The nanobody covers a surface of the Fis family transcriptional regulator from uncultured Shewanella sp. where a helix rich in charged residues runs beside a beta strand. None of these binders was made or assayed; all structures and binding effects are predictions.

Target: MTKTEKKIDKNIREALTLACDEILELVPGFEWLTHQVDFKSVASTLKVSCIFATQIAQTNALYAQYDKQMSQLIQSKLANIGIHLKDIRQICFDNEEQCLAEHGGNWALRLAC

Starting nanobody: QVQLAESGGGLVQPGGSLRLSCSASGGDFNFPAMGWYRQAPGKQRELVASIRGLRSGRTNYADSVKGRFTISRDNVEKRVYLEMNNLKPEDTAVYYCNAEDPWDEYWGQGTQVTVSS

The two are predicted to dock like this:
Amino acid sequence: MTKTEKKIDKNIREALTLACDEILELVPGFEWLTHQVDFKSVASTLKVSCIFATQIAQTNALYAQYDKQMSQLIQSKLANIGIHLKDIRQICFDNEEQCLAEHGGNWALRLAC
Amino acid sequence: QVQLAESGGGLVQPGGSLRLSCSASGGDFNFPAMGWYRQAPGKQRELVASIRGLRSGRTNYADSVKGRFTISRDNVEKRVYLEMNNLKPEDTAVYYCNAEDPWDEYWGQGTQVTVSS
């Protein structure tokens, strides 16, 4: 990564850390989040993956509309650093249970798909 | 930069107890997973205990340590502990702290545990 790309990535991690801290207090069963990005096209390629402990926790969050609240919060934190996502589908949801069952717990492999 | 520092290793007699501590500093404060690995001379590094989930705290133990070792974490102090009871000579190894933040994996430098008469 170039110096500029490292700075952009650091800013994304910091913004997402703020979002993560708030989501941990708000949303039952939420565990962590991460991102992937192509620095050639940050706004259109930035993908944020939000990880729940279990499939049931993920389903319950959907029923309680926490997915919408999490998405709004993440978008707000990214907007504060000048990143405006092009598509709401850039914010994705997943769980540790399915990663274990389908990819042996290997998140690098699962998130590459 | 996240840095991990282990403490609490040493020499202990069979049947004794030790408590390992690992402190984390730097970086963000969200480690989805933390754990302890060990490596005896001439052997591969093996998982001893892990704790996954910032809140759920799901634990996993190697069969050889179940019932004798307990992993715990303190999210405020950014520490993970390994309580080791009823220690055996085969527990002799360098014990390594491991942590994962959402993007990276980190390792400590290790602390020696020796169980001998």
């Amino acid at each position: 990564m170039t110096k500029t790309e490292k700075k952009i990535d650091k800013n994304i991690r910091e913004a997402l850390t703020l979002a993560c801290d708030e989501i941990l207090e708000l949303v039952p069963g939420f565990e962590w989040l991460t991102h992937q990005v192509d620095f050639k096209s940050v706004a259109s390629t930035l993908k944020v993956s939000c990880i729940f402990a279990t499939q049931i926790a993920q389903t319950n969050a959907l029923y309680a509309q926490y997915d919408k609240q999490m998405s709004q919060l993440i978008q707000s934190k990214l907007a504060n650093i000048g990143i405006h996502l092009k598509d709401i589908r850039q914010i994705c949801f997943d769980n540790e249970e399915q990663c274990l069952a389908e990819h042996g717990g290997n998140w690098a492999l699962r998130l590459a798909c | 930069q996240v840095q991990l520092a282990e403490s609490g290793g040493g020499l202990v007699q069979p049947g004794g107890s030790l408590r390992l501590s690992c402190s984390a500093s730097g970086g963000d404060f969200n480690f989805p997973a933390m754990g302890w690995y060990r490596q005896a001379p001439g052997k591969q590094r093996e998982l001893v205990a892990s704790i996954r989930g910032l809140r759920s705290g799901r634990t996993n133990y190697a069969d050889s340590v179940k019932g004798r070792f307990t992993i715990s974490r303190d999210n405020v102090e950014k520490r993970v502990y390994l309580e080791m009871n009823n220690l055996k000579p085969e527990d002799t190894a360098v014990y390594y702290c491991n942590a994962e933040d959402p993007w990276d994996e980190y390792w400590g430098q290790g602390t020696q545990v020796t169980v001998s008469s």

Numbering is sequential in each chain, not by antibody convention. Substitutions are always in the binder, and their contact partners are in the target. Each candidate is built on and compared with the reference, the best design so far.

## Candidate 1

G53 grazes target E31, L54 rests against L24 and bonds to E31 through its backbone, and W103 contacts R13, T34 and H35. What happens with G53K, L54F and W103I?

Result: The candidate ranks far worse. It cannot be placed reliably on the target, so contacts offer no explanation.

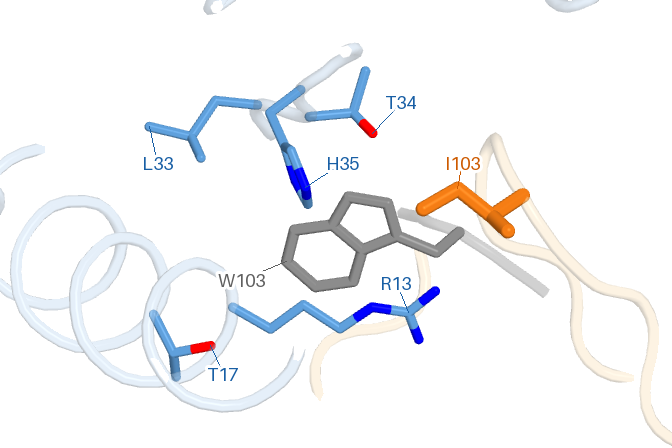
W103I overlaid on the earlier pose, with the old side chain gray, the new one orange, and target R13, T34 and H35 blue. Throughout, dashed lines are the polar contacts of just the one model drawn; some don't hold up in repeat predictions, and the text doesn't count them.

## Candidate 2

In CDR2, R58 only brushes target A53 and E96. How does R58Y fare?

Result: Predicted affinity increases, and this becomes the reference. Y58 packs against E96, and binder R55 and S56 gain backbone hydrogen bonds to E31, suggesting a better-seated loop.

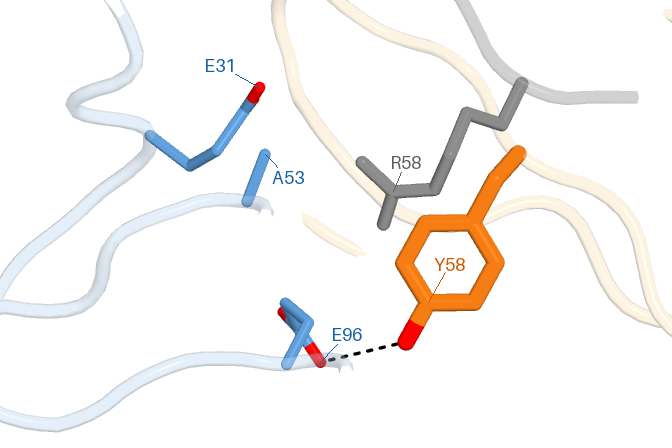
R58Y with target E31, A53 and E96.

## Candidate 3

R55 lies against target L24, hydrogen-bonds to its backbone, and uses its own backbone to bond to E31. What does R55V do?

Result: It is predicted to impair binding severely. No dependable pose emerges, perhaps because valine lacks arginine's reach and side-chain hydrogen-bond donors.

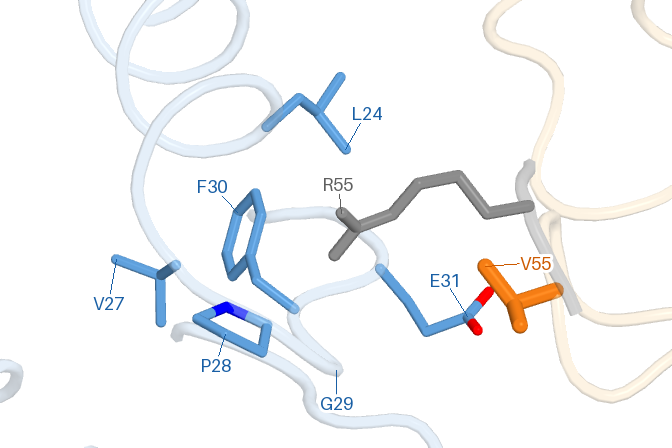
R55V with target L24, V27, F30 and E31.

## Candidate 4

R52 in CDR2 forms a salt bridge with target E96. What follows from R52Y?

Result: Predicted affinity decreases sharply, and the pose is uncertain. This reference may depend on the charge pair.

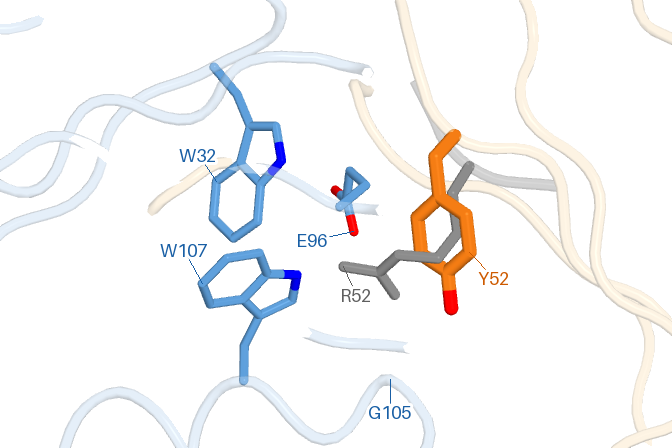
R52Y with target W32, E96 and W107.

## Candidate 5

D28 has no steady partner, the L54 backbone bonds to target E31, and W103 contacts R13, T34 and H35. What comes of D28I, L54R and W103Y?

Result: The modelled interface improves greatly, and all three carry forward. In a shifted pose, I28 grazes R13 and Y103 bonds to Q36. R54 forms a salt bridge with D21, packs against L24 and pairs backbones with E31. Arginine plausibly suits these acidic surroundings, though its share is not isolated.

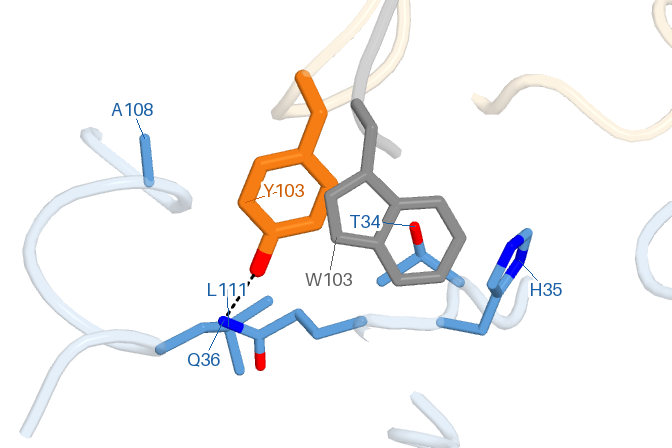
W103Y, the old binder overlaid on the new pose, with target T34, H35 and Q36.

## Candidate 6

Y58 now has no lasting target contact. Does the reversal Y58R matter?

Result: The ranking is essentially unchanged, and Y58 stays. Arginine finds no partner either, so the position seems to lie outside this pose's interface.

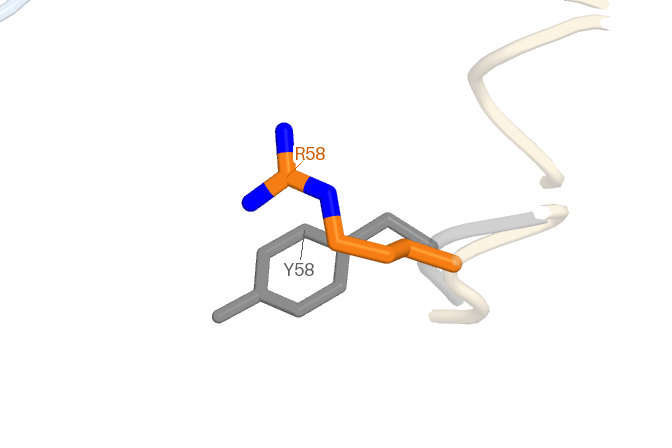
Y58R, with no target residue near enough to draw.

## Candidate 7

G53 in CDR2 lightly touches target E31. What is the effect of G53H?

Result: The candidate ranks worse. H53 packs against E31, but binder R54 loses its backbone bonds there, and binder N30 its bond to L33. Glycine probably lets the loop fit closely against the strand.

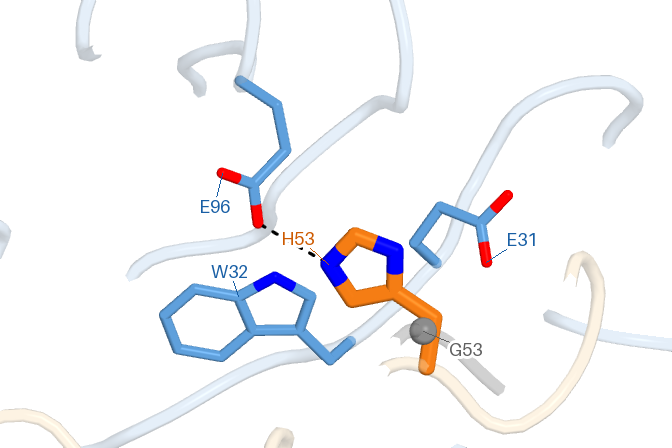
G53H with target E31, W32 and E96.

## Candidate 8

R55 now hydrogen-bonds to the backbone of target L24, V27 and F30, besides contacting E31. How does R55Y compare?

Result: The modelled interface deteriorates. Y55 merely skims E31, the pose moves, and binder R54 loses its bridge to D21. Tyrosine apparently cannot replace arginine as a donor to several backbone carbonyls.

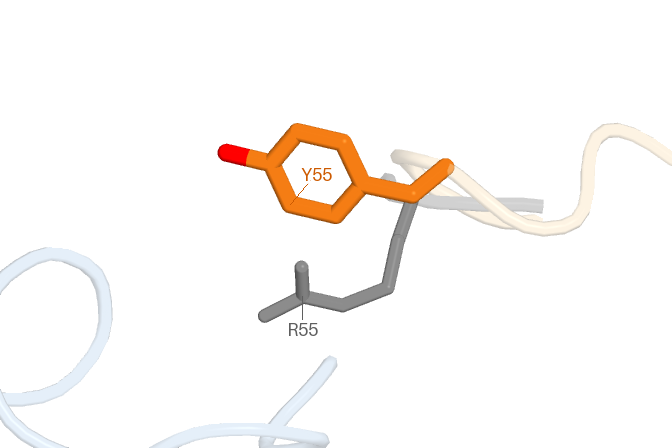
R55Y, the old binder overlaid on the new pose, with no target residue near enough to draw.

## Candidate 9

N30 contacts target T17, C20 and L33, R52 pairs with E96, and R55 holds the backbone around V27. Where do N30R, R52L and R55T lead?

Result: Together they are predicted to impair binding greatly. In an altered pose, R30 reaches H35, L52 has no stable partner, and T55 engages only E31. Losing both arginine anchors is a likely cause.

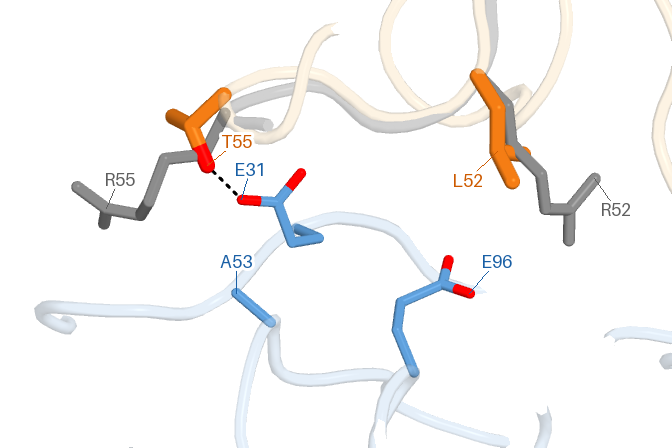
R55T and R52L, the old binder overlaid on the new pose, with target E31, A53 and E96.

## Candidate 10

The G26 backbone bonds to target R13, R54 contacts D21, L24 and E31, and Y103 bonds to Q36. What about G26L, R54G and Y103R?

Result: This combination ranks far worse. L26 meets K10 and E14, and R103 pairs with D9 while close to positive R13. G54 keeps only its backbone pairing with E31, and the missing side chain may outweigh the gains.

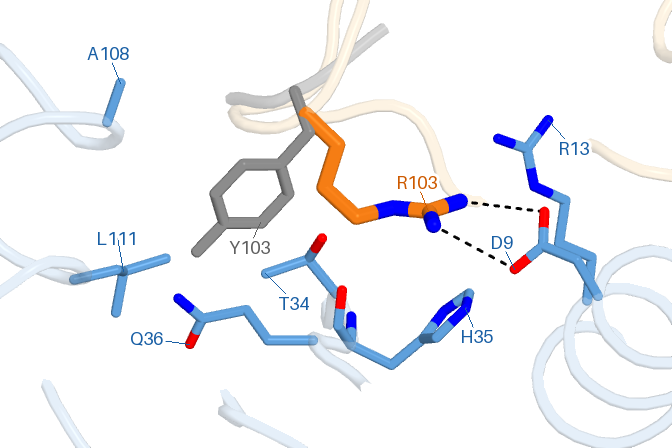
Y103R with target D9, R13, H35 and Q36.

## Candidate 11

R55 grips the target backbone around V27, while D101 bonds to T34 and Y103 to Q36. How do R55V, D101Y and Y103W perform?

Result: Predicted affinity decreases steeply. Y101 packs against W32 and T34, and W103 against Q36, A108 and L111, but V55 retains only its backbone bond to E31. Added packing seemingly cannot repay the lost hydrogen bonds.

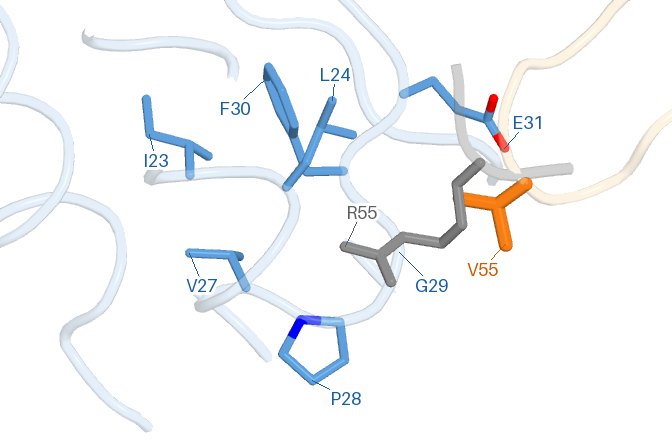
R55V with target L24, V27, F30 and E31.

## Candidate 12

G27 skims the target helix, R54 bridges to D21, and P102 sits against W32, T34, W107 and A108. What do G27V, R54F and P102L bring?

Result: The modelled interface deteriorates badly. F54 and L102 both find hydrophobic partners, yet the D21 bridge disappears, as do hydrogen bonds from binder G26 and N30. The new side chains may unseat CDR1.

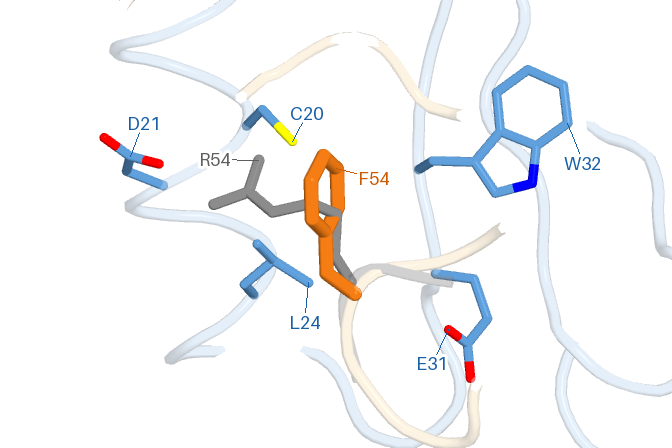
R54F with target C20, D21, L24 and W32.

## Candidate 13

R52 pairs with target E96, R54 pairs with D21, and Y103 bonds to Q36. What happens with R52Y, R54L and Y103K?

Result: The set is predicted to improve binding and becomes the reference. Y52 hydrogen-bonds to E96, L54 packs against L24 and W32 while keeping its E31 backbone bonds, and K103 bridges to D9, though near positive R13. R52Y alone ranks far worse in the earlier setting, so its effect appears to depend on the pose and surrounding residues.

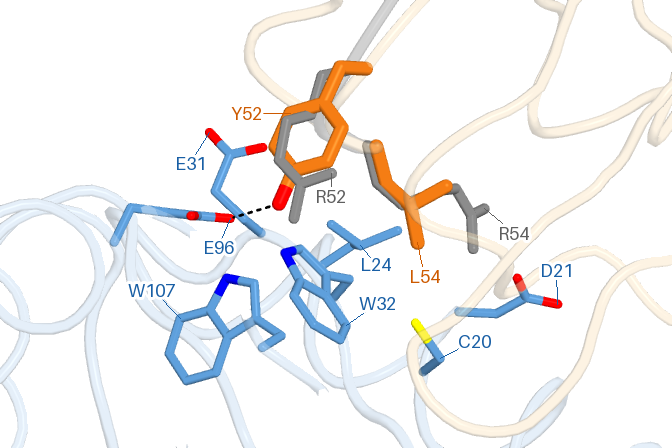
R54L and R52Y with target L24, E31, W32 and E96.

## Candidate 14

Y52 bonds to target E96, G53 grazes E31, and D104 pairs with R13 near negative D9. How do Y52N, G53P and D104L fare?

Result: They rank far worse, without a trustworthy pose. Proline could distort CDR2, and leucine cannot form a salt bridge, but the cause is unresolved.

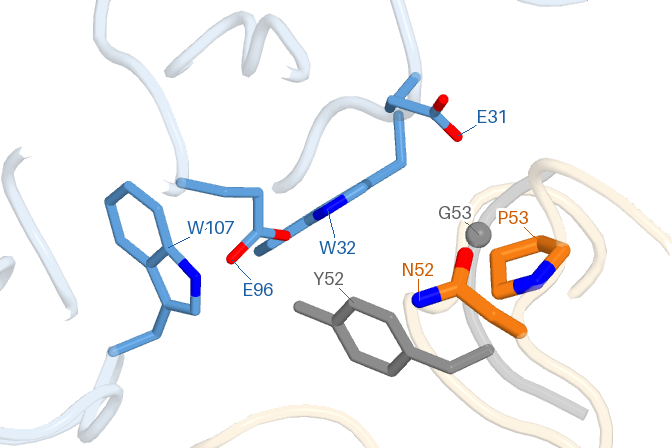
Y52N and G53P overlaid on the earlier pose, with target E31, W32 and E96.

## Candidate 15

P32 and L54 both lean on target W32, and D101 pairs with R13. What follows from P32S, L54Y and D101Q?

Result: Predicted affinity decreases greatly, and the binder's placement is uncertain. More polar side chains may suit the hydrophobic patch poorly.

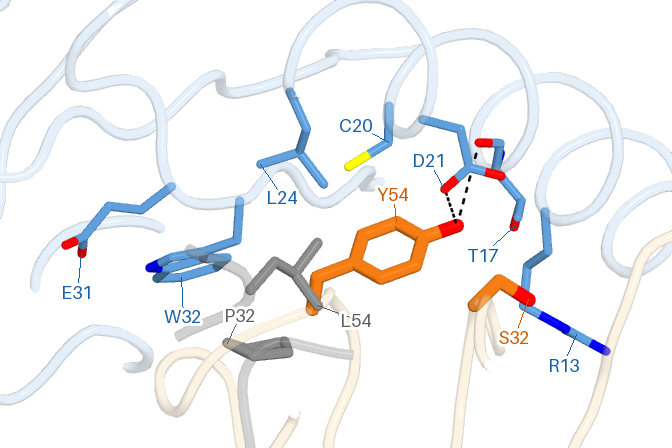
L54Y and P32S with target C20, L24 and W32.

## Candidate 16

F31 brushes target R13, Y52 bonds to E96, and G53 skims E31. What comes of F31Y, Y52R and G53H?

Result: The candidate ranks far worse. Y31 packs against R13, R52 bridges to E96, and H53 contacts E31, W32 and E96. However, binder Q1, I28 and F29 lose helix contacts, so bulk in CDR2 may carry a distant cost.

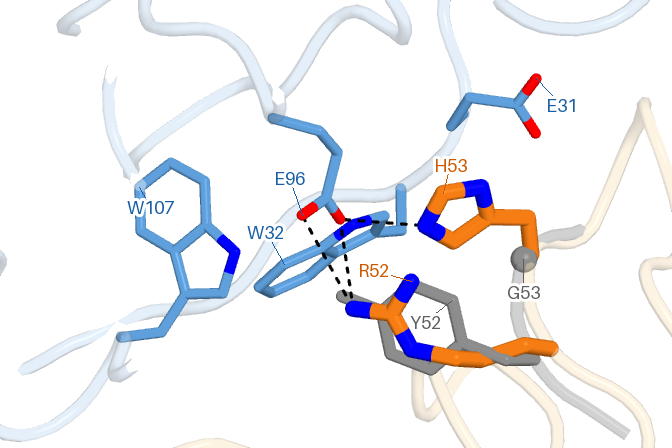
G53H and Y52R with target E31, W32 and E96.

## Candidate 17

I28 lies against target R13 and E14, L54 against L24 and W32, and Y106 bonds to R13. What do I28R, L54F and Y106H do?

Result: They are predicted to impair binding severely. With no reliable pose, repulsion from R13 and crowding at binder position 54 remain guesses.

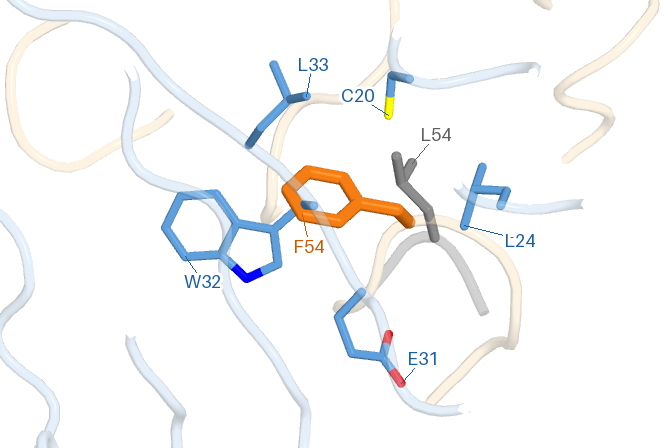
L54F overlaid on the earlier pose, with target C20, L24 and W32.

## Candidate 18

G27 grazes target T17, L54 pairs backbones with E31, and D104 bridges to R13. How do G27V, L54I and D104E compare?

Result: The modelled interface deteriorates sharply. V27 meets R13 and E14, and E104 keeps the bridge. I54 still touches L24 and W32 but loses the backbone pairing, and binder Q1 releases K6. Branching close to the backbone may strain both loops.

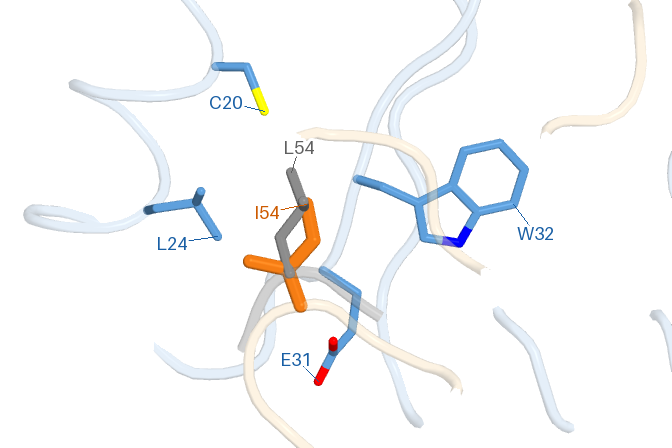
L54I with target L24, E31 and W32.

## Candidate 19

N30 contacts target T17 and C20, Y52 contacts E96, and L54 touches L24, E31 and W32. Where do N30A, Y52H and L54R lead?

Result: This set ranks far worse. R54 regains the D21 bridge but loses W32 and the backbone pairing, A30 only packs against T17, and H52 bonds to E96 without packing. These losses probably add up.

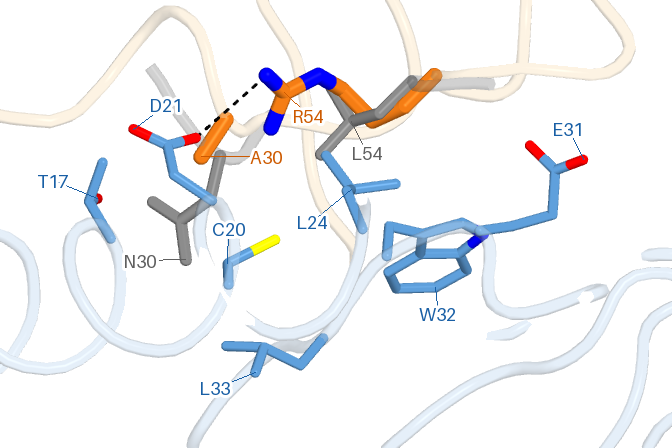
L54R and N30A with target T17, D21, L24 and E31.

## What the predictions favor

Candidate 13 is the best design overall and ranks far better than the start, carrying D28I, R52Y, R58Y and W103K.

Final nanobody: QVQLAESGGGLVQPGGSLRLSCSASGGIFNFPAMGWYRQAPGKQRELVASIYGLRSGYTNYADSVKGRFTISRDNVEKRVYLEMNNLKPEDTAVYYCNAEDPKDEYWGQGTQVTVSS

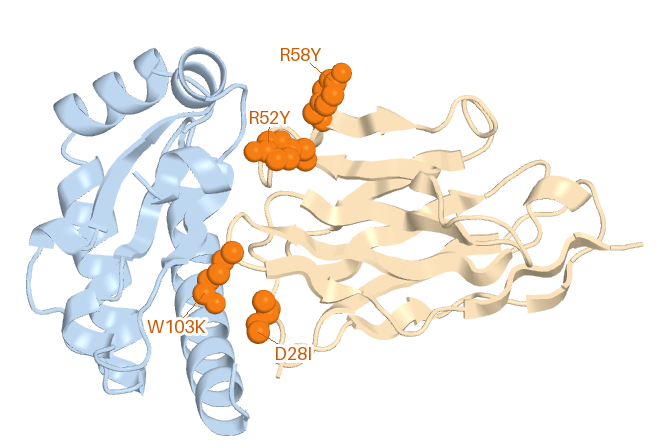
The final complex, with the target pale blue, the binder pale orange and side chains changed from the start as orange spheres.

The predictions favor a CDR2 fitted closely to target E31. Single substitutions give the clearest support to glycine at binder position 53 and arginine at 55, which bonds to the backbone of target L24, V27 and F30. Position 52 favors a partner for E96, and 54 a side chain that covers L24 while preserving backbone pairing. Arginine at both works in one setting, tyrosine with leucine in another. Position 58 matters little once out of contact.

Evidence elsewhere comes from combined substitutions. It favors binder I28 and N30 against the helix, prolines at 32 and 102 on target W32, lysine at 103 facing D9, and aspartates at 101 and 104 facing R13. The predictions argue against enlarging position 53, replacing R55 and, less certainly, putting aromatic or beta-branched residues at 54. Above all, they discourage adding packing at the expense of the CDR2 hydrogen bonds.